Fitting a nanobody to a mixed polar and nonpolar site on RPABC1

A surface that sets hydrophobic side chains beside charged ones poses a double problem. A binder must fit the nonpolar part closely enough to displace water, while offering new partners to any polar groups it buries. The site considered here has this character, with leucine, valine, isoleucine and proline lying near strands that carry several arginines. It belongs to RPABC1 from flowering plants (Mesangiospermae), a subunit shared by DNA-directed RNA polymerases I, II and III. All structures and binding effects described here are computed, and none has been tested by experiment.

Target sequence: MASDGDNKRLFRVRRTVLQMLGDRGYSVKDEEIKMKLGNATNGIFVLQKALTGPARTEVAQSKKYHLEVFQEGELLVNITEHHLVPKHELLSDEEKKELLQKYTAHETQLPRIQLTDPVARYYGMKRGQVVKITRQSEVAGEYVTYRYVM

Starting nanobody, 124 residues: QVQLVESGGGLVQPGGSLRLSCAASGFTSSIAIVAWFRQAPGKEREGVSWLDSEDGRTTYVDSVKDRFTISRHNANNTVYLQMNMLKPEDTAIYYCAAGSTDYASPYPGAFDYWGQGTQVTVSS

Backbone model:
């Protein structure tokens, strides 16, 4: 039987995962999330400890599935709710095409966000996507930039 | 290619001052933010101060606001952290970080380049 501290930790992790799935557009139910691959092509693992080097390599090399691994500690709070973190919105493929045509630009000309960026990981960003970032500036008010996920 | 080297740490009494330096080389146009992070014993690495490379805008966490000042000397490509009115709670290893993030990200994973760290100890 878990202690009260362990129960609070598990509640926080579960809440963050539900928020994360909701922010990614999934319909979220009250289910146990301490998993494992299903039949879908995407999977999220939440582990108490980091994967070993060989295990990380095997996960990264999967050809069939897009596998994401989080440690419980990363999910104790929703990192997107930090006051310094601006709004991030992934563009659809259509929105990306429209953006690049509007500016007569190639995607390699955009500044980049790395797949390892904690916000990129929160949204499950994939290489080749473009994210819209909306910030507030003291001088200019609302300020929008775009980043290519790599 | 980008290299960051911190210096200026040391032992100081409460109320004292230190100036940390982060000497940078190999910077490319992709670096948008230079930041100072710190890690106290038994704690996670946390952001302290950020400098936007383009417009010079500075950001500070509340616990150091009005005591710490981040600045840049363009001629020698060095970023400084002036730390005044130091408290025992400021004791930590201080790291210089740089990345392509274009906002004051509190998350170490948003930064591509890191220095080795310099120890700051505030005690009597």
């Amino acid at each position: 039987m878990a202690s009260d501290g362990d129960n609070k930790r598990l509640f926080r992790v579960r809440r963050t995962v539900l928020q994360m799935l909701g922010d990614r557009g999934y319909s979220v139910k009250d289910e146990e999330i301490k998993m494992k691959l299903g039949n879908a092509t995407n999977g999220i693992f939440v582990l108490q400890k980091a994967l070993t080097g060989p295990a990380r390599t095997e996960v990264a090399q999967s050809k069939k599935y897009h596998l994401e691994v989080f440690q419980e500690g990363e999910l104790l709070v929703n990192i997107t709710e930090h006051h310094l973190v601006p709004k991030h919105e992934l563009l659809s493929d259509e929105e990306k095409k429209e953006l690049l045509q509007k500016y007569t630009a190639h995607e390699t000309q955009l500044p980049r966000i790395q797949l390892t960026d904690p916000v990129a990981r929160y949204y499950g960003m994939k290489r080749g996507q473009v994210v819209k970032i909306t910030r507030q500036s003291e001088v200019a008010g609302e300020y929008v930039t775009y980043r290519y996920v790599m | 290619q980008v290299q960051l080297v911190e210096s200026g740490g040391g032992l100081v009494q409460p109320g004292g001052s230190l100036r940390l330096s982060c000497a940078a080389s190999g910077f490319t146009s992709s670096i948008a933010i230079v930041a100072w992070f710190r890690q106290a014993p038994g704690k996670e690495r946390e952001g302290v101060s950020w400098l936007d490379s383009e417009d010079g805008r500075t950001t500070y966490v509340d616990s150091v606001k009005d005591r710490f000042t981040i600045s840049r000397h363009n001629a020698n490509n060095t970023v400084y952290l002036q730390m005044n009115m130091l408290k025992p709670e400021d004791t930590a290893i201080y790291y210089c970080a740089a990345g392509s993030t274009d906002y004051a990200s509190p998350y170490p994973g948003a930064f591509d380049y890191w220095g080795q760290g310099t120890q700051v100890t505030v005690s009597s």

Numbering runs sequentially along each chain and follows no antibody scheme. At the start, most contacts come from the binder's CDR3 loop. Its Y103, P106 and Y107 rest on a largely nonpolar patch around target V85, with W50 of CDR2 alongside on target L84. Binder S100, D102 and D112 make polar contacts with the target's strands. Each candidate is made from the best design so far, called the parent, and is compared with it.

The first candidate combines Y107P and D112W in CDR3, and predicted binding is much weaker. In the parent, Y107 lies against target I79, V85 and P118 and hydrogen bonds to the I79 backbone, while binder D112 hydrogen bonds to target Q114. Proline offers neither an aromatic ring nor a hydroxyl, and tryptophan replaces a small acid with a bulky group. The candidate cannot be placed reliably on the target, and either edit could be responsible.

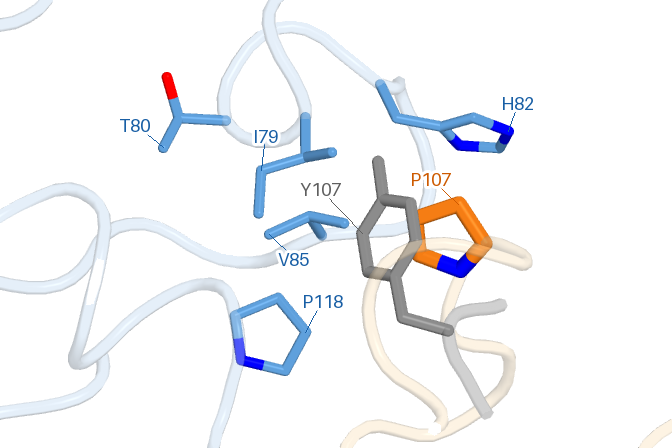
Y107P is shown near target I79, V85 and P118, with the old side chain gray, the new one orange and target residues blue. Throughout, dashed lines are the polar contacts of just the one model drawn; the text goes by what most predictions agree on, which may be fewer bonds.

G109K, also in CDR3, leaves predicted binding about the same. The glycine only grazes target T116, D117 and P118, whereas lysine rests against P118, and binder R57 gains a hydrogen bond to target Y143. These extra contacts bring no clear benefit, so the parent stays.

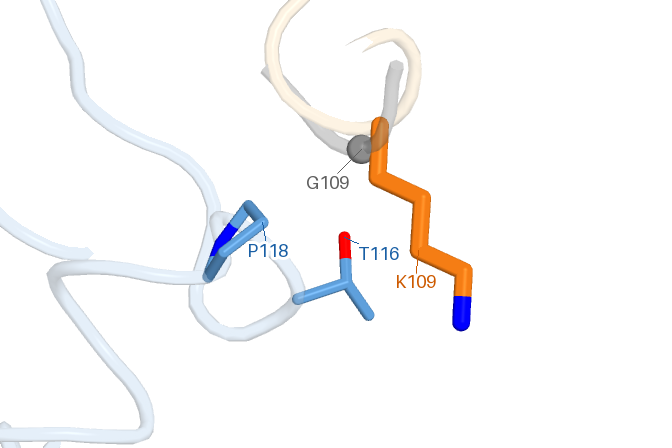
G109K is shown beside target T116 and P118.

With D102S and D112V together, predicted binding is essentially unchanged. Binder D102 has a salt bridge to target R147 and a hydrogen bond to target T145. Serine gives up both, but still touches R147 and makes a backbone hydrogen bond to target R135. Valine at 112 scarcely reaches target Q114. Neither acid seems indispensable, although gains and losses may cancel. The pair is not kept.

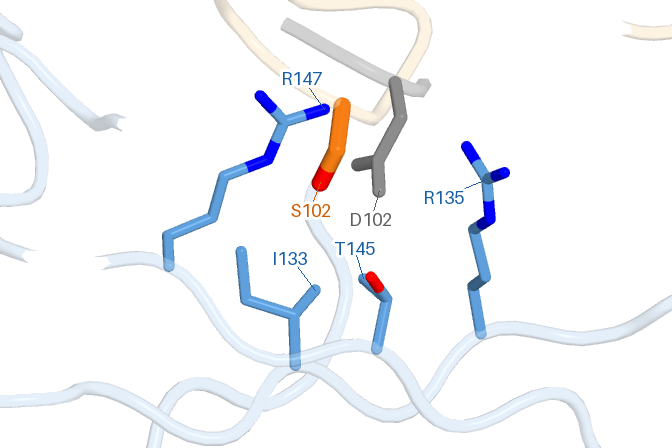
D102S appears among target I133, R135, T145 and R147.

Pairing S100I with D102T makes predicted binding far weaker. The parent's S100 hydrogen bonds to the backbone of target R112 and, through its own backbone, to target R147. Both replacements branch close to the main chain and may crowd this stretch of CDR3, but no dependable pose emerges to confirm that.

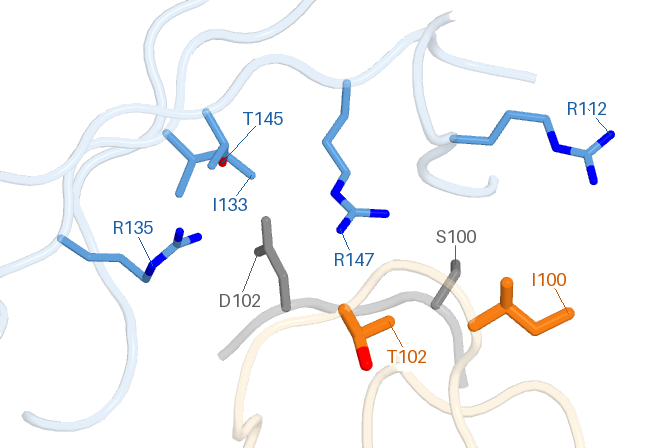
S100I and D102T are laid onto the parent's pose near target R112, T145 and R147.

For Y107T with G109I, predicted binding is also much weaker, and the binder's position becomes uncertain. Threonine keeps a hydroxyl but is probably too short to reproduce tyrosine's contacts with target I79, V85 and P118. Isoleucine adds bulk near P118 at the same time, so the two effects cannot be separated.

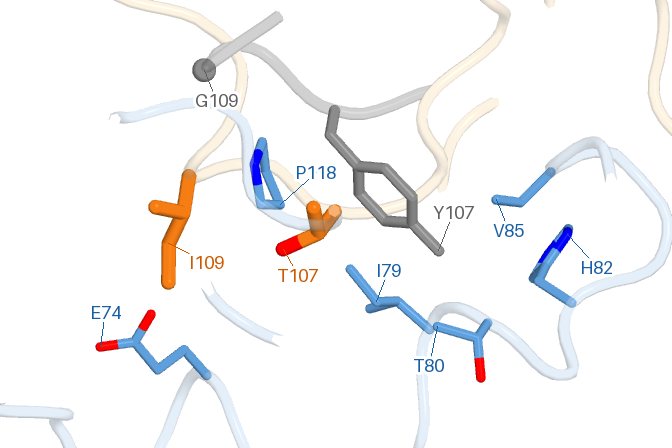
Y107T and G109I are drawn with target I79, H82, V85 and P118.

The single edit Y103W weakens predicted binding. Tyrosine here fits against target V85, P86 and H88, and with tryptophan no trustworthy pose is found. Being aromatic is apparently not enough, perhaps because the larger ring system fits poorly or because the hydroxyl matters.

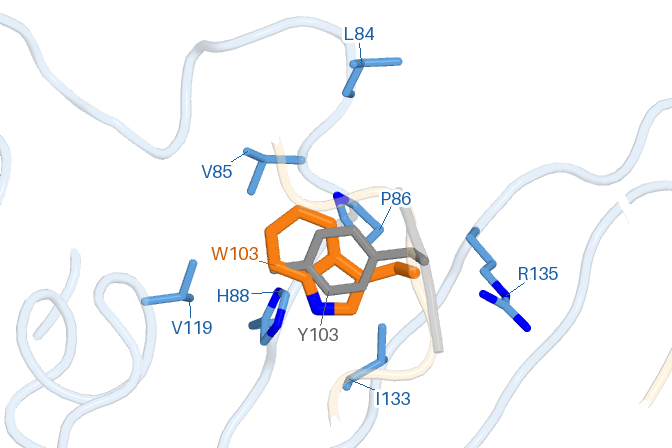
Y103W is shown with target V85, P86, H88 and V119.

Next come Y107F and P108G, which give much weaker predicted binding and no settled pose. Phenylalanine keeps the ring but lacks a hydroxyl to offer the backbone of target I79. Binder P108 has no consistent target contact, yet exchanging rigid proline for flexible glycine could loosen the loop. Either change may contribute.

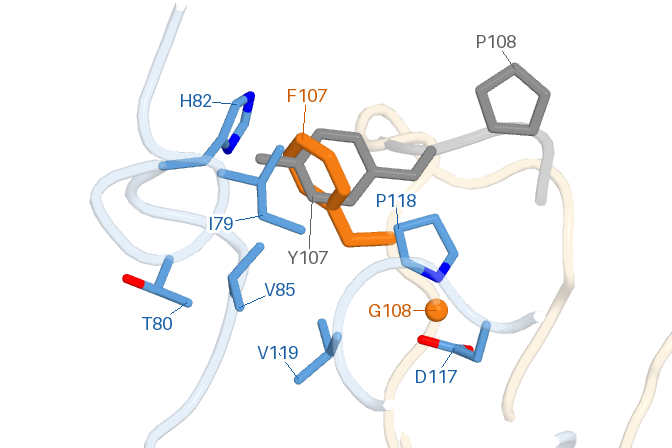
Y107F and P108G appear near target I79, V85, D117 and P118.

In CDR2, W50D makes predicted binding far weaker. The parent's tryptophan covers target L84 with a broad nonpolar face, which a short, charged aspartate cannot supply. The candidate has no reliable placement, so the loss of that cover is a plausible explanation only.

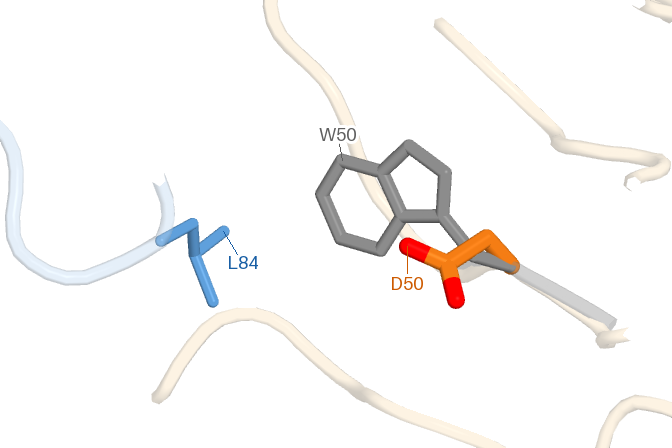
W50D is laid onto the parent's pose beside target L84.

P106L likewise gives much weaker predicted binding. The proline nestles against target H82, L84 and V85, while the leucine version finds no convincing pose. Since both residues are hydrophobic, the likely difference is proline's compact shape or its restraint on the CDR3 backbone.

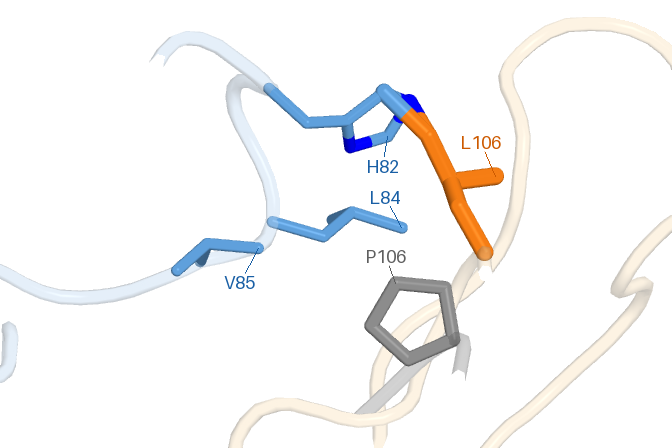
P106L is drawn against target H82, L84 and V85.

Combining T59I in CDR2 with D102G in CDR3 makes predicted binding stronger. Binder position 59 only brushes target L84, before and after. Glycine at 102 surrenders the aspartate's contacts with target T145 and R147 and makes a backbone hydrogen bond to target R135. Meanwhile R147 finds new partners, a salt bridge with binder E54 and a hydrogen bond with the backbone of binder T101. Removing a side chain may let these neighbors approach, although neither edit is tested alone. Both are carried forward in the new parent.

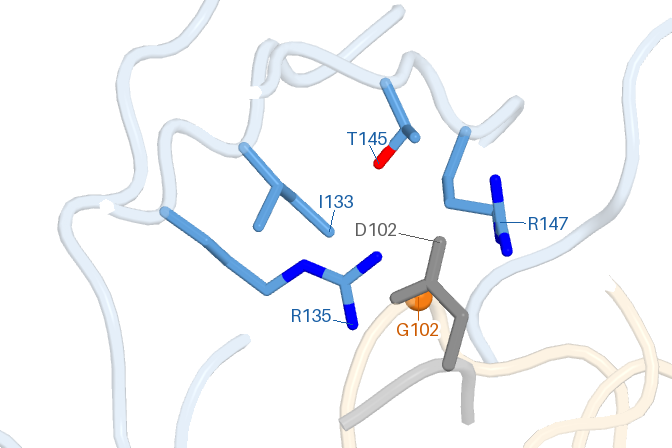
D102G is shown among target I133, R135, T145 and R147.

Against this parent, A32P with G102I gives far weaker predicted binding. In CDR1, proline loses alanine's faint contact with target R147. Isoleucine retains the backbone bond to target R135 and adds packing against target I133, T145 and R147, and binder Y107 now touches target H82. However, binder E54 and T101 both lose their links to R147. The added packing may be a poor trade for those polar contacts, and the proline may have its own cost.

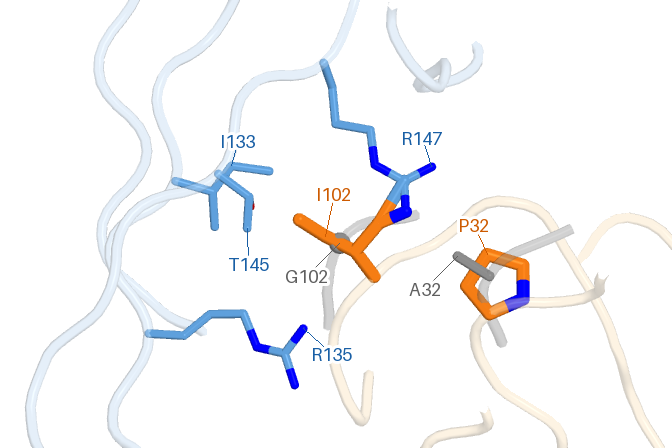
G102I and A32P are shown with target I133, R135, T145 and R147.

With D55S and G102A, predicted binding is weaker. Serine loses the marginal contacts that D55 of CDR2 has with target R135 and Y143. Alanine keeps the backbone bond to R135 and touches target R147, but binder E54 and T101 again lose their bonds to R147. Even a methyl group may obstruct that arrangement, though D55S could share the blame.

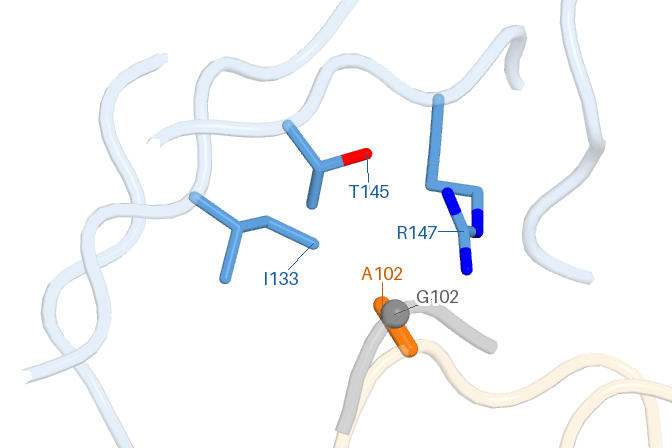
G102A appears beside target I133, T145 and R147.

The candidate carrying S100E and G102N also has weaker predicted binding. Glutamate packs against target R112 and forms a salt bridge with it, replacing serine's hydrogen bond to the R112 backbone. Asparagine preserves the backbone bond to target R135, but binder T101 loses its bond to target R147. That loss accompanies each replacement of G102, which suggests that this position needs room.

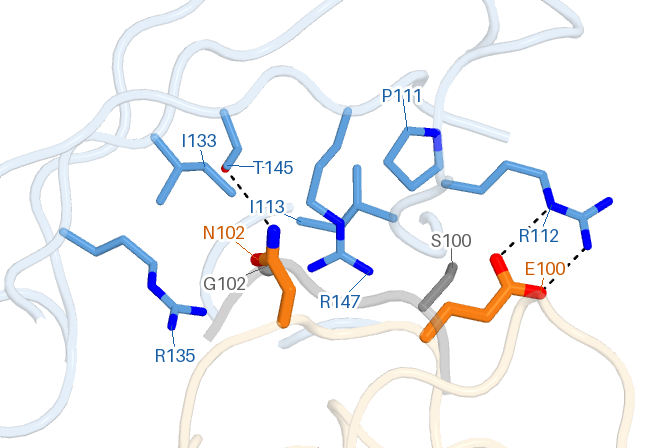
G102N and S100E are drawn with target R112, R135 and R147.

Y103Q on its own makes predicted binding much weaker and leaves the pose unresolved. Glutamine can hydrogen bond, but has no ring to lay against target V85, P86 and H88. Taken with the tryptophan result, this points to a preference for tyrosine's particular size and chemistry.

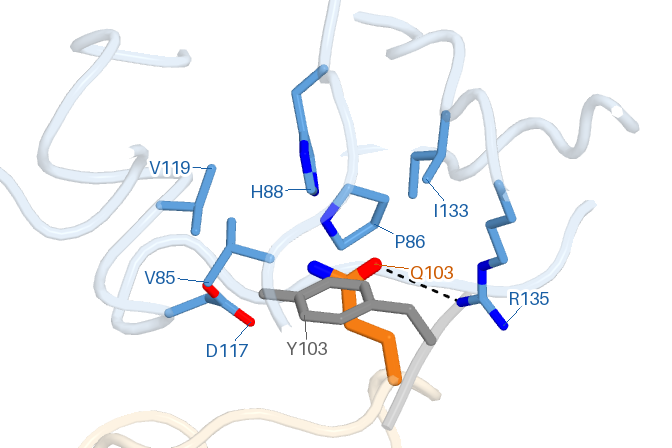
Y103Q is shown near target V85, P86, H88 and D117.

After D55E, predicted binding is about level with the parent's. The longer acid turns glancing contacts into packing against target R135 and Y143 and a salt bridge with R135. Binder R57 also no longer holds its positive charge near R135. The contacts look favorable and do not explain the lack of gain, and the edit is not retained.

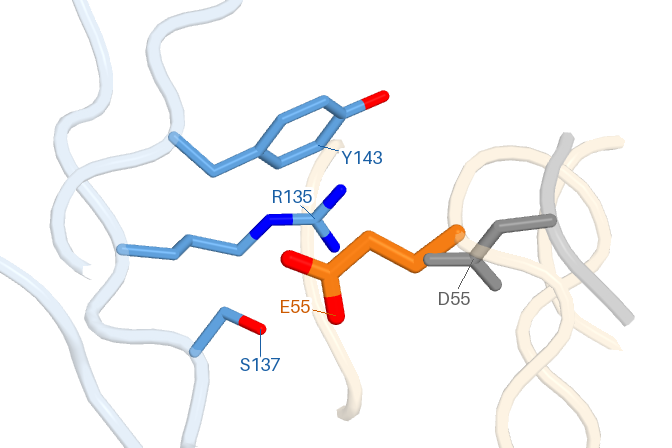
D55E appears with target R135, S137 and Y143.

A104E in CDR3 yields far weaker predicted binding. Alanine hardly meets target L84, whereas glutamate forms a salt bridge with target R135. Yet binder S100 loses its hydrogen bonds to target R112 and R147, and binder T101 loses its bond to R147. The new charge pair seems to come at the price of displacing the loop.

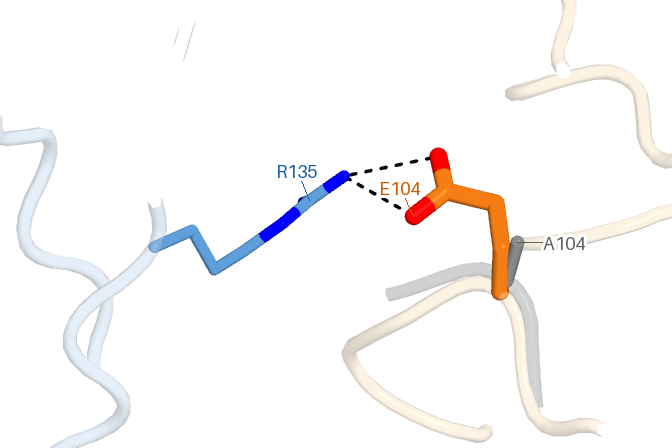
A104E is drawn beside target R135.

When S100G is paired with Y107F, predicted binding is much weaker, and no reliable pose is found. Each edit removes a hydroxyl from a residue that hydrogen bonds to the target backbone, at R112 and I79 respectively. Both candidates containing Y107F fare badly, but neither isolates it, and this pair is not kept.

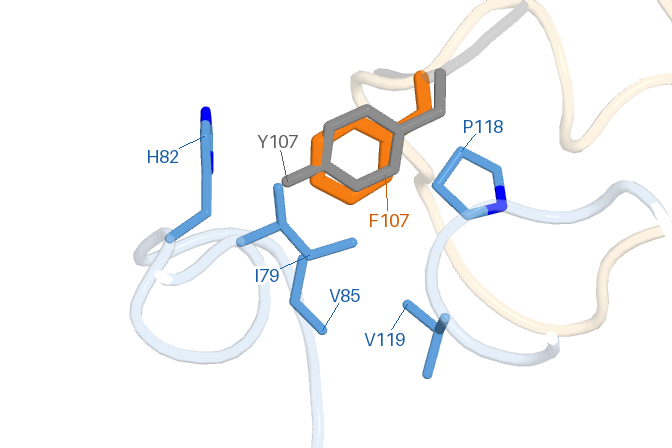
Y107F is shown with target I79, H82, V85 and P118.

G109K, now made in the parent carrying T59I and D102G, gives stronger predicted binding. Glycine's backbone hydrogen bond to target T116 gives way to lysine packing against target P118, presumably through the hydrocarbon part of its side chain. Binder T101 and Y103 both gain hydrogen bonds to target D117. These two bonds do not appear when the same edit is made in the starting design, so its value probably depends on how the rest of the loop sits. The edit is kept.

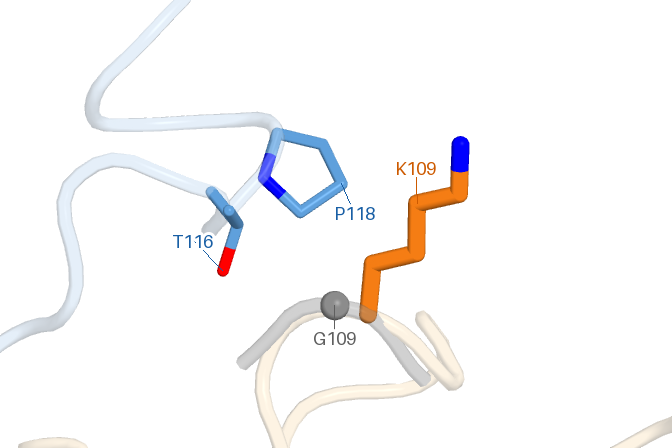
G109K appears next to target T116 and P118.

The best design overall carries T59I, D102G and G109K, and its predicted binding is much stronger than that of the start. Its modeled interface is moderately confident, so individual contacts deserve some caution.

Final sequence: QVQLVESGGGLVQPGGSLRLSCAASGFTSSIAIVAWFRQAPGKEREGVSWLDSEDGRTIYVDSVKDRFTISRHNANNTVYLQMNMLKPEDTAIYYCAAGSTGYASPYPKAFDYWGQGTQVTVSS

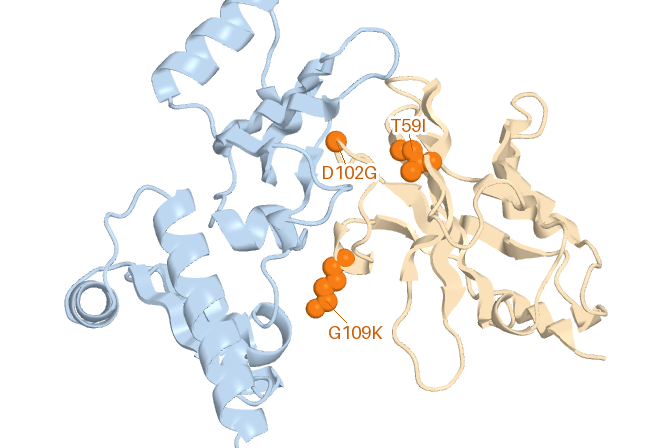
The whole final complex shows the target in pale blue and the binder in pale orange, with side chains that differ from the start as orange spheres.

The predictions favor a binder that covers the target's nonpolar patch with closely fitting rings: W50 on target L84, P106 on target H82, L84 and V85, and tyrosines at 103 and 107, which combine packing with hydrogen bonds to target D117 and the I79 backbone. Along the strands they favor small residues, serine at 100 and glycine at 102, apparently so that the CDR3 backbone can bond to target R135 and R147. In the final model, binder D52, E54 and D55 supply the opposite charge from CDR2. Lysine at 109 helps against target P118 once T59I and D102G are present. The predictions discourage replacing the interface rings, adding bulk at 100 or in place of G102, and introducing a salt bridge at the expense of the loop's existing hydrogen bonds.